Scientist: How does a nanobody grip a helical surface where arginines and glutamates crowd together beside a few nonpolar side chains? That is the problem at this site on 7,8-dihydroneopterin aldolase from Bacteroidales.

The target is: MDCSNVFRICLSGLRFNSRIGVYEQERKVGNEYVVDVTVSYDAALFKEEDLSTSVSYADIYEEIKMEMHRERRLLESVALSISQRISGRWSFVDEIIVRIVKTAPPINGIVGDCGIEYFWKKS

The starting nanobody is: QVQLQESGGGLVQPGGSLRLSCAASGDISSLFIMGWYRQSPGKQRELVATINRNGVPSHVYSVKGRFTISRENAKNAWYLQMNSLKPEDTGVYYCHADDYRSKESWGQGTQVTVSS

Colleague: Every structure and binding outcome here is a computer prediction, with nothing measured. Numbering runs sequentially along each chain, not by an antibody scheme.

Scientist: In the binder's CDR2, R53 hydrogen-bonds to the backbone of target G88. What does R53V do?

Colleague: Predicted affinity increases, and this becomes the working design. Valine rests against G88, and binder Q44 gains a hydrogen bond to target R73. A compact side chain may suit the surface that glycine leaves exposed.

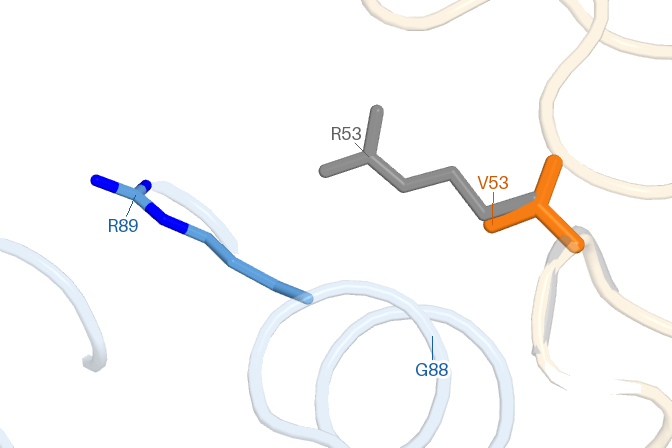
R53V beside target G88 and R89, with the old side chain gray, the new one orange and target residues blue. These views use one predicted model apiece and draw its polar contacts as dashes; the text follows the consensus of the predictions, so the two can differ.

Scientist: Binder V56 touches target W120 and bonds through its backbone to Q84, while S102 in CDR3 hydrogen-bonds to target R85. What about V56E with S102T?

Colleague: The calculation strongly disfavors the pair and yields no reliable pose. A charge beside tryptophan may be costly, but the swaps can't be separated.

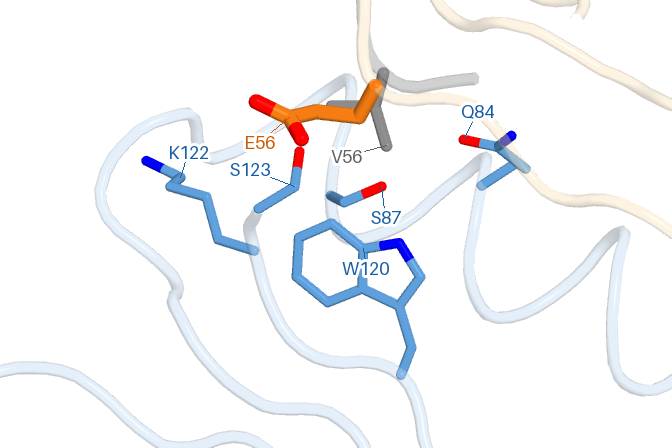
V56E near target Q84, S87 and W120.

Scientist: And V53W, replacing the valine against target G88?

Colleague: That mutant is a far poorer predicted binder and can't be placed confidently. The rigid indole may not fit where valine or a flexible arginine can.

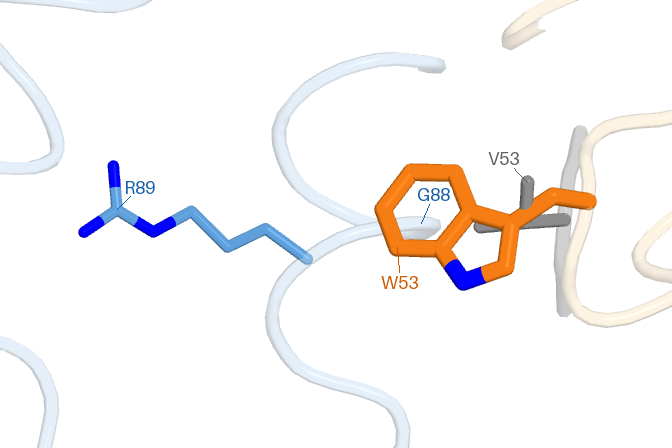
V53W beside target G88 and R89.

Scientist: S58 in CDR2 lies against target Q84. How does S58F fare?

Colleague: It is favored and joins the working design. The ring reaches target L80, a nonpolar pairing that probably explains the gain. Binder D99 also gains a backbone hydrogen bond to target R85, while binder T50 loses its bond to Q84.

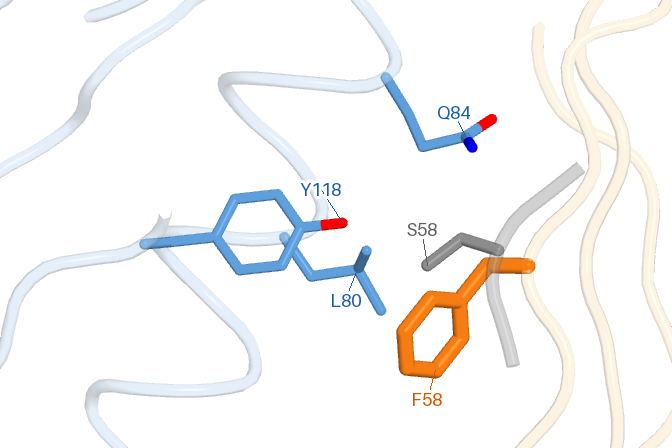
S58F with target L80, Q84 and Y118.

Scientist: In CDR1, I33 touches target Q84 and R85. What happens with I33L?

Colleague: Predicted affinity decreases. Leucine keeps only Q84, and binder V56 loses its backbone bond to that residue. Moving the side chain's branch point seems to loosen the local fit.

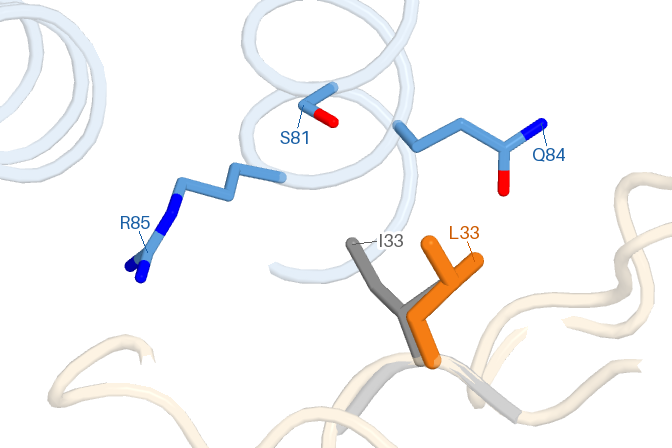
I33L near target Q84 and R85.

Scientist: Binder P57 grazes target Q84, and binder S102 now hydrogen-bonds to target E67 and R85. Suppose we combine P57A and S102R?

Colleague: That is a better predicted binder, so both swaps carry forward. Alanine still only grazes Q84. Arginine forms salt bridges with target E63 and E67 and lies against M66, R70 and R85, while binder D98 gains a bridge to R85. The new charge pairs plausibly outweigh repulsion from the two target arginines, though neither swap is tested alone.

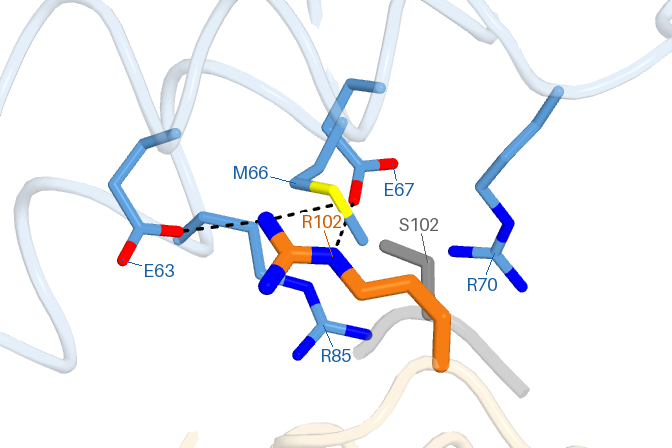
S102R among target E63, M66, E67, R70 and R85.

Scientist: Binder Y100 now hardly meets target R85. What if Y100W comes with R102T, replacing that bridging arginine?

Colleague: The mutant is disfavored. Tryptophan bonds to R85 through its backbone, threonine touches only target R70, and binder D98 and D99 lose their bonds to R85. Lost salt bridges are a likely cause, but either swap could contribute.

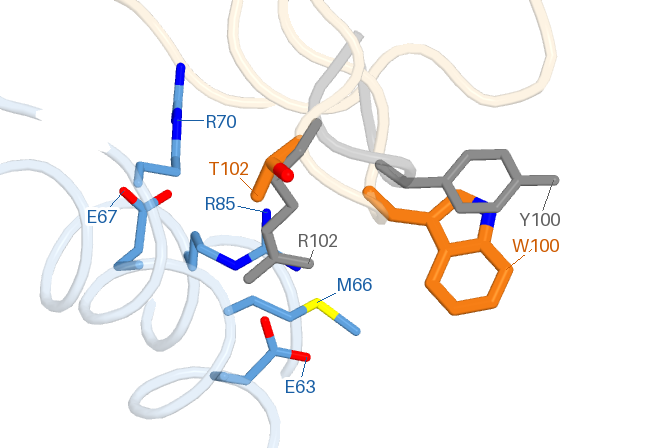
R102T and Y100W with target E63, E67, R70 and R85.

Scientist: D98 in CDR3 pairs with target R70 and R85. What does D98S give?

Colleague: A poorer predicted binder. Serine makes no lasting contact, and binder I33 and D99 lose contacts with R85. A negative charge appears valuable between these arginines.

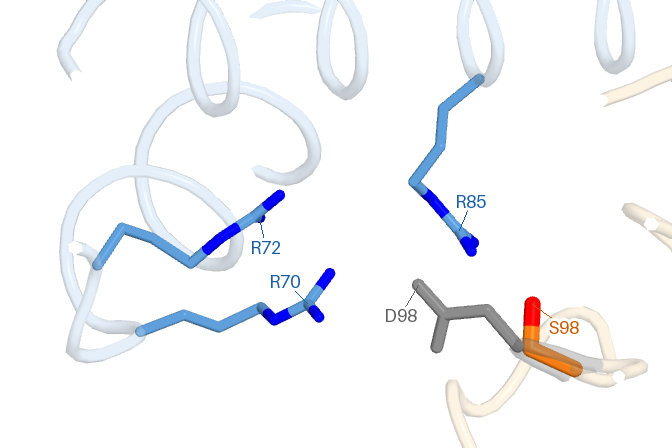
D98S near target R70, R72 and R85.

Scientist: Back in CDR2, N54 hydrogen-bonds to the target backbone at S87 and G88 and touches G88 and S91. How about N54Y?

Colleague: Predicted affinity falls. Tyrosine still touches G88 and S91 but makes neither hydrogen bond, which suggests that packing can't replace the small amide's hold on the backbone.

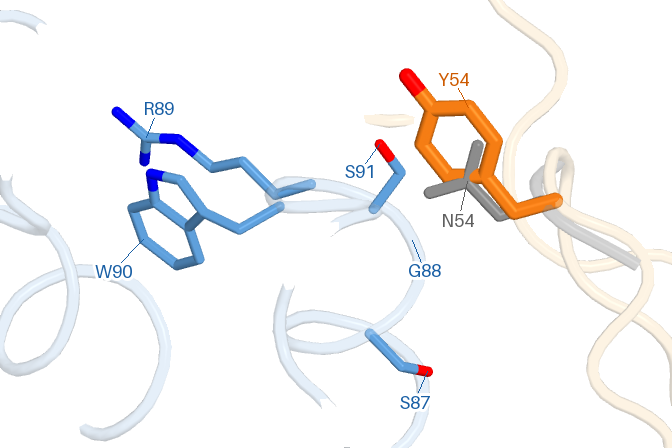
N54Y beside target S87, G88 and S91.

Scientist: F32 in CDR1 covers target R85, G88 and R89, and N52 in CDR2 hydrogen-bonds to target S87 and the Q84 backbone. What comes of F32N plus N52Q?

Colleague: Predicted affinity decreases sharply, and no dependable pose emerges. Losing nonpolar cover, lengthening the amide, or both could be responsible.

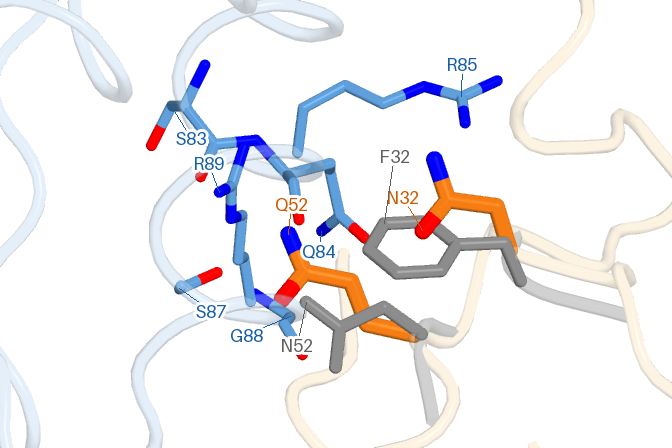
F32N and N52Q laid onto the earlier design's pose, near target Q84, R85, S87, G88 and R89.

Scientist: What about V56I, at the valine touching target W120 and bonding to Q84?

Colleague: Predicted affinity is essentially unchanged, so valine stays. Isoleucine keeps both contacts, and binder T50 regains its bond to Q84. There seems to be room for another carbon, but no reward for it.

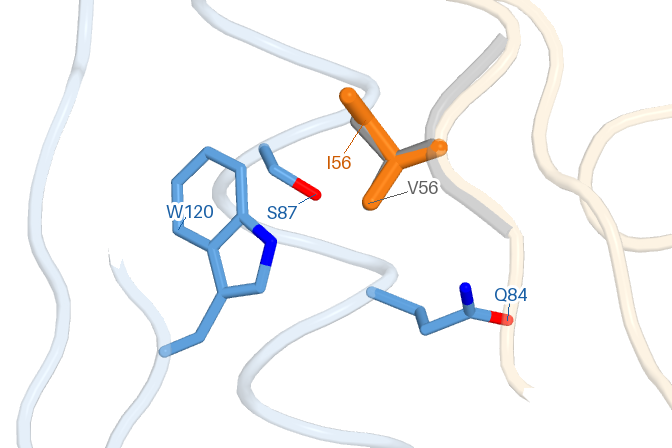
V56I with target Q84, S87 and W120.

Scientist: Binder D99 bonds through its backbone to target R85. Does D99T matter?

Colleague: The calculation rates it about level, and aspartate stays. Threonine makes the same bond, presumably because a backbone contact depends little on this side chain.

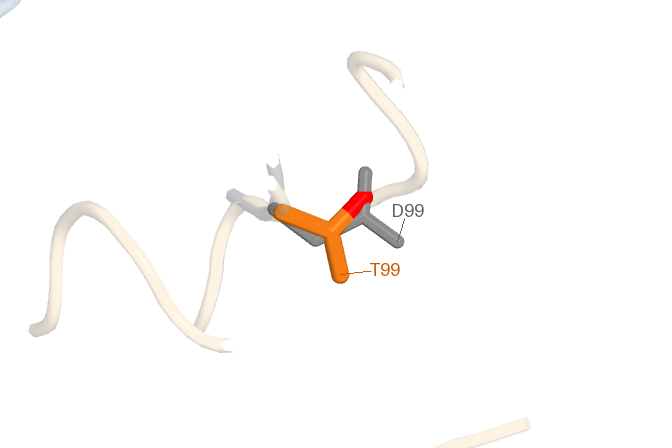
D99T, with no target residue close enough to draw.

Scientist: And N52D, changing the amide that bonds to target Q84 and S87?

Colleague: It is a much poorer predicted binder. Aspartate only brushes target S87 and G88, and binder F32, I33 and V53 each lose a contact. Asparagine can donate a hydrogen bond to a backbone carbonyl and a carboxylate can't, so the swap probably removes an anchor for both loops.

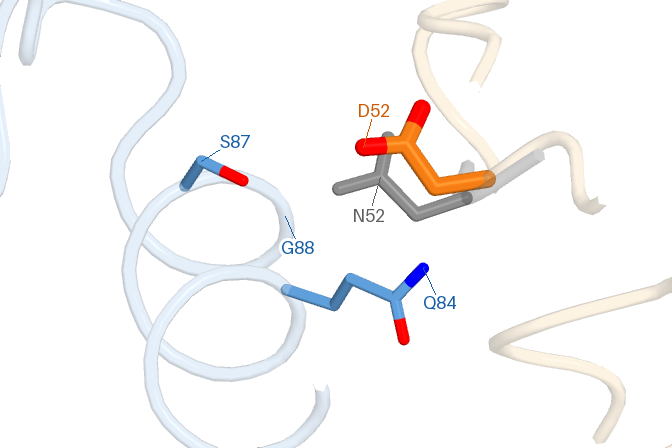
N52D beside target Q84, S87 and G88.

Scientist: Take N52H at that same asparagine, together with F58L at the ring touching target L80. What then?

Colleague: The pair is heavily disfavored, with no trustworthy pose. Histidine may fail to reproduce asparagine's bonds, and leucine may cover L80 less well, but their shares are unknown.

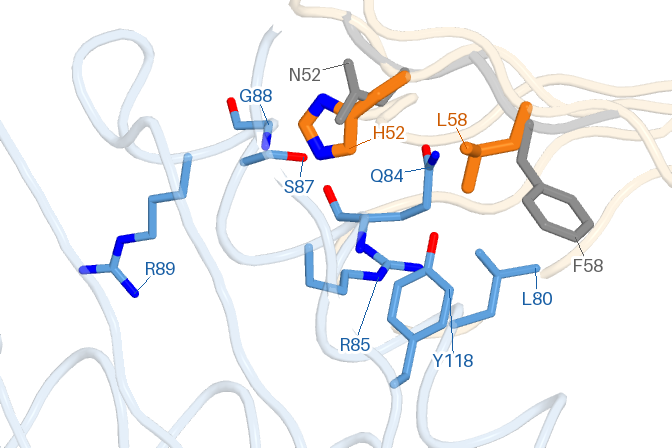
N52H and F58L laid onto the earlier design's pose, near target L80, Q84 and S87.

Scientist: What does F58K do alone, where the ring meets target L80?

Colleague: Predicted affinity drops steeply. Lysine still reaches L80, and binder T50 and N52 gain hydrogen bonds to target Q84. The likely cost is holding a charge against a nonpolar patch.

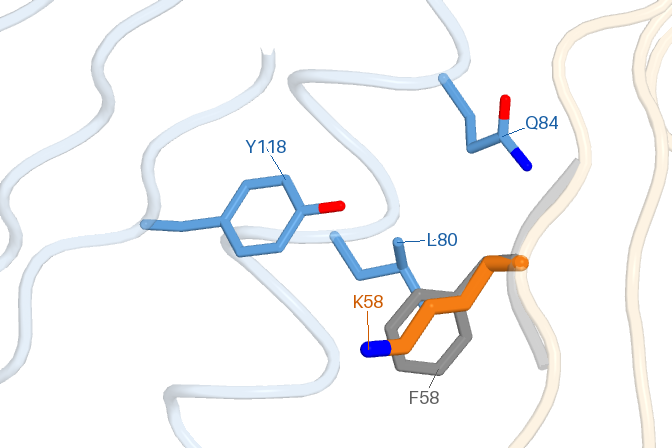
F58K with target L80, Q84 and Y118.

Scientist: And F32M, replacing the ring across target R85, G88 and R89?

Colleague: Predicted binding is about the same, so phenylalanine stays. Methionine touches only G88, but hydrogen bonds appear from binder T50 to target Q84 and from binder R102 to the backbone of target E63, perhaps compensating.

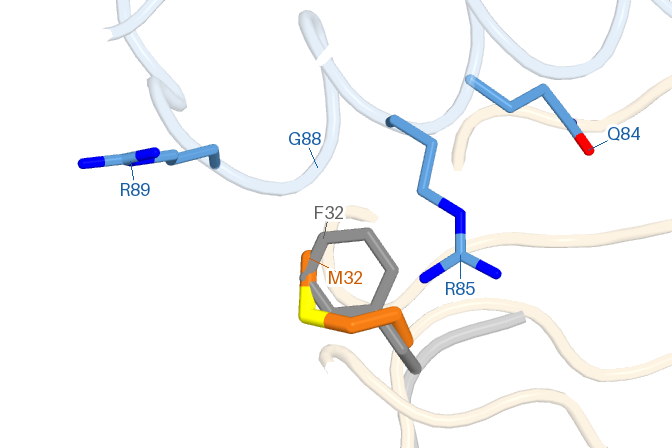
F32M near target R85, G88 and R89.

Scientist: Which design comes out best overall?

Colleague: The working design carrying R53V, P57A, S58F and S102R. It is a far better predicted binder than the start, with a confidently modelled interface.

Its sequence is: QVQLQESGGGLVQPGGSLRLSCAASGDISSLFIMGWYRQSPGKQRELVATINVNGVAFHVYSVKGRFTISRENAKNAWYLQMNSLKPEDTGVYYCHADDYRRKESWGQGTQVTVSS

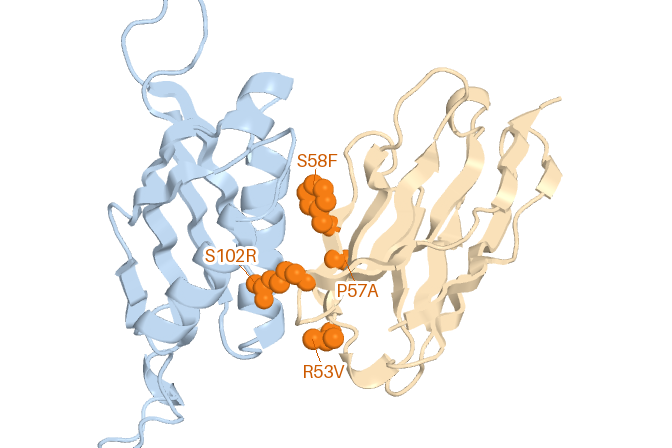
The final complex, with the target pale blue, the binder pale orange and side chains that differ from the start as orange spheres.

Scientist: So what does this target want from a binder?

Colleague: In CDR2, the predictions favor asparagines at 52 and 54 to hydrogen-bond with target Q84, S87 and G88. Around them they favor nonpolar residues: a compact one at 53 against target G88, valine or isoleucine at 56 against W120, and phenylalanine at 58 on L80. In CDR1, isoleucine is preferred to leucine at 33, while 32 accepts phenylalanine or methionine.

In CDR3 they favor complementary charges: aspartate at 98 for target R70 and R85 and, judging only from paired swaps, arginine at 102 for target E63 and E67. They argue against a bulky ring at binder position 53 or 54, lysine at 58, replacing N52, and giving up those salt bridges.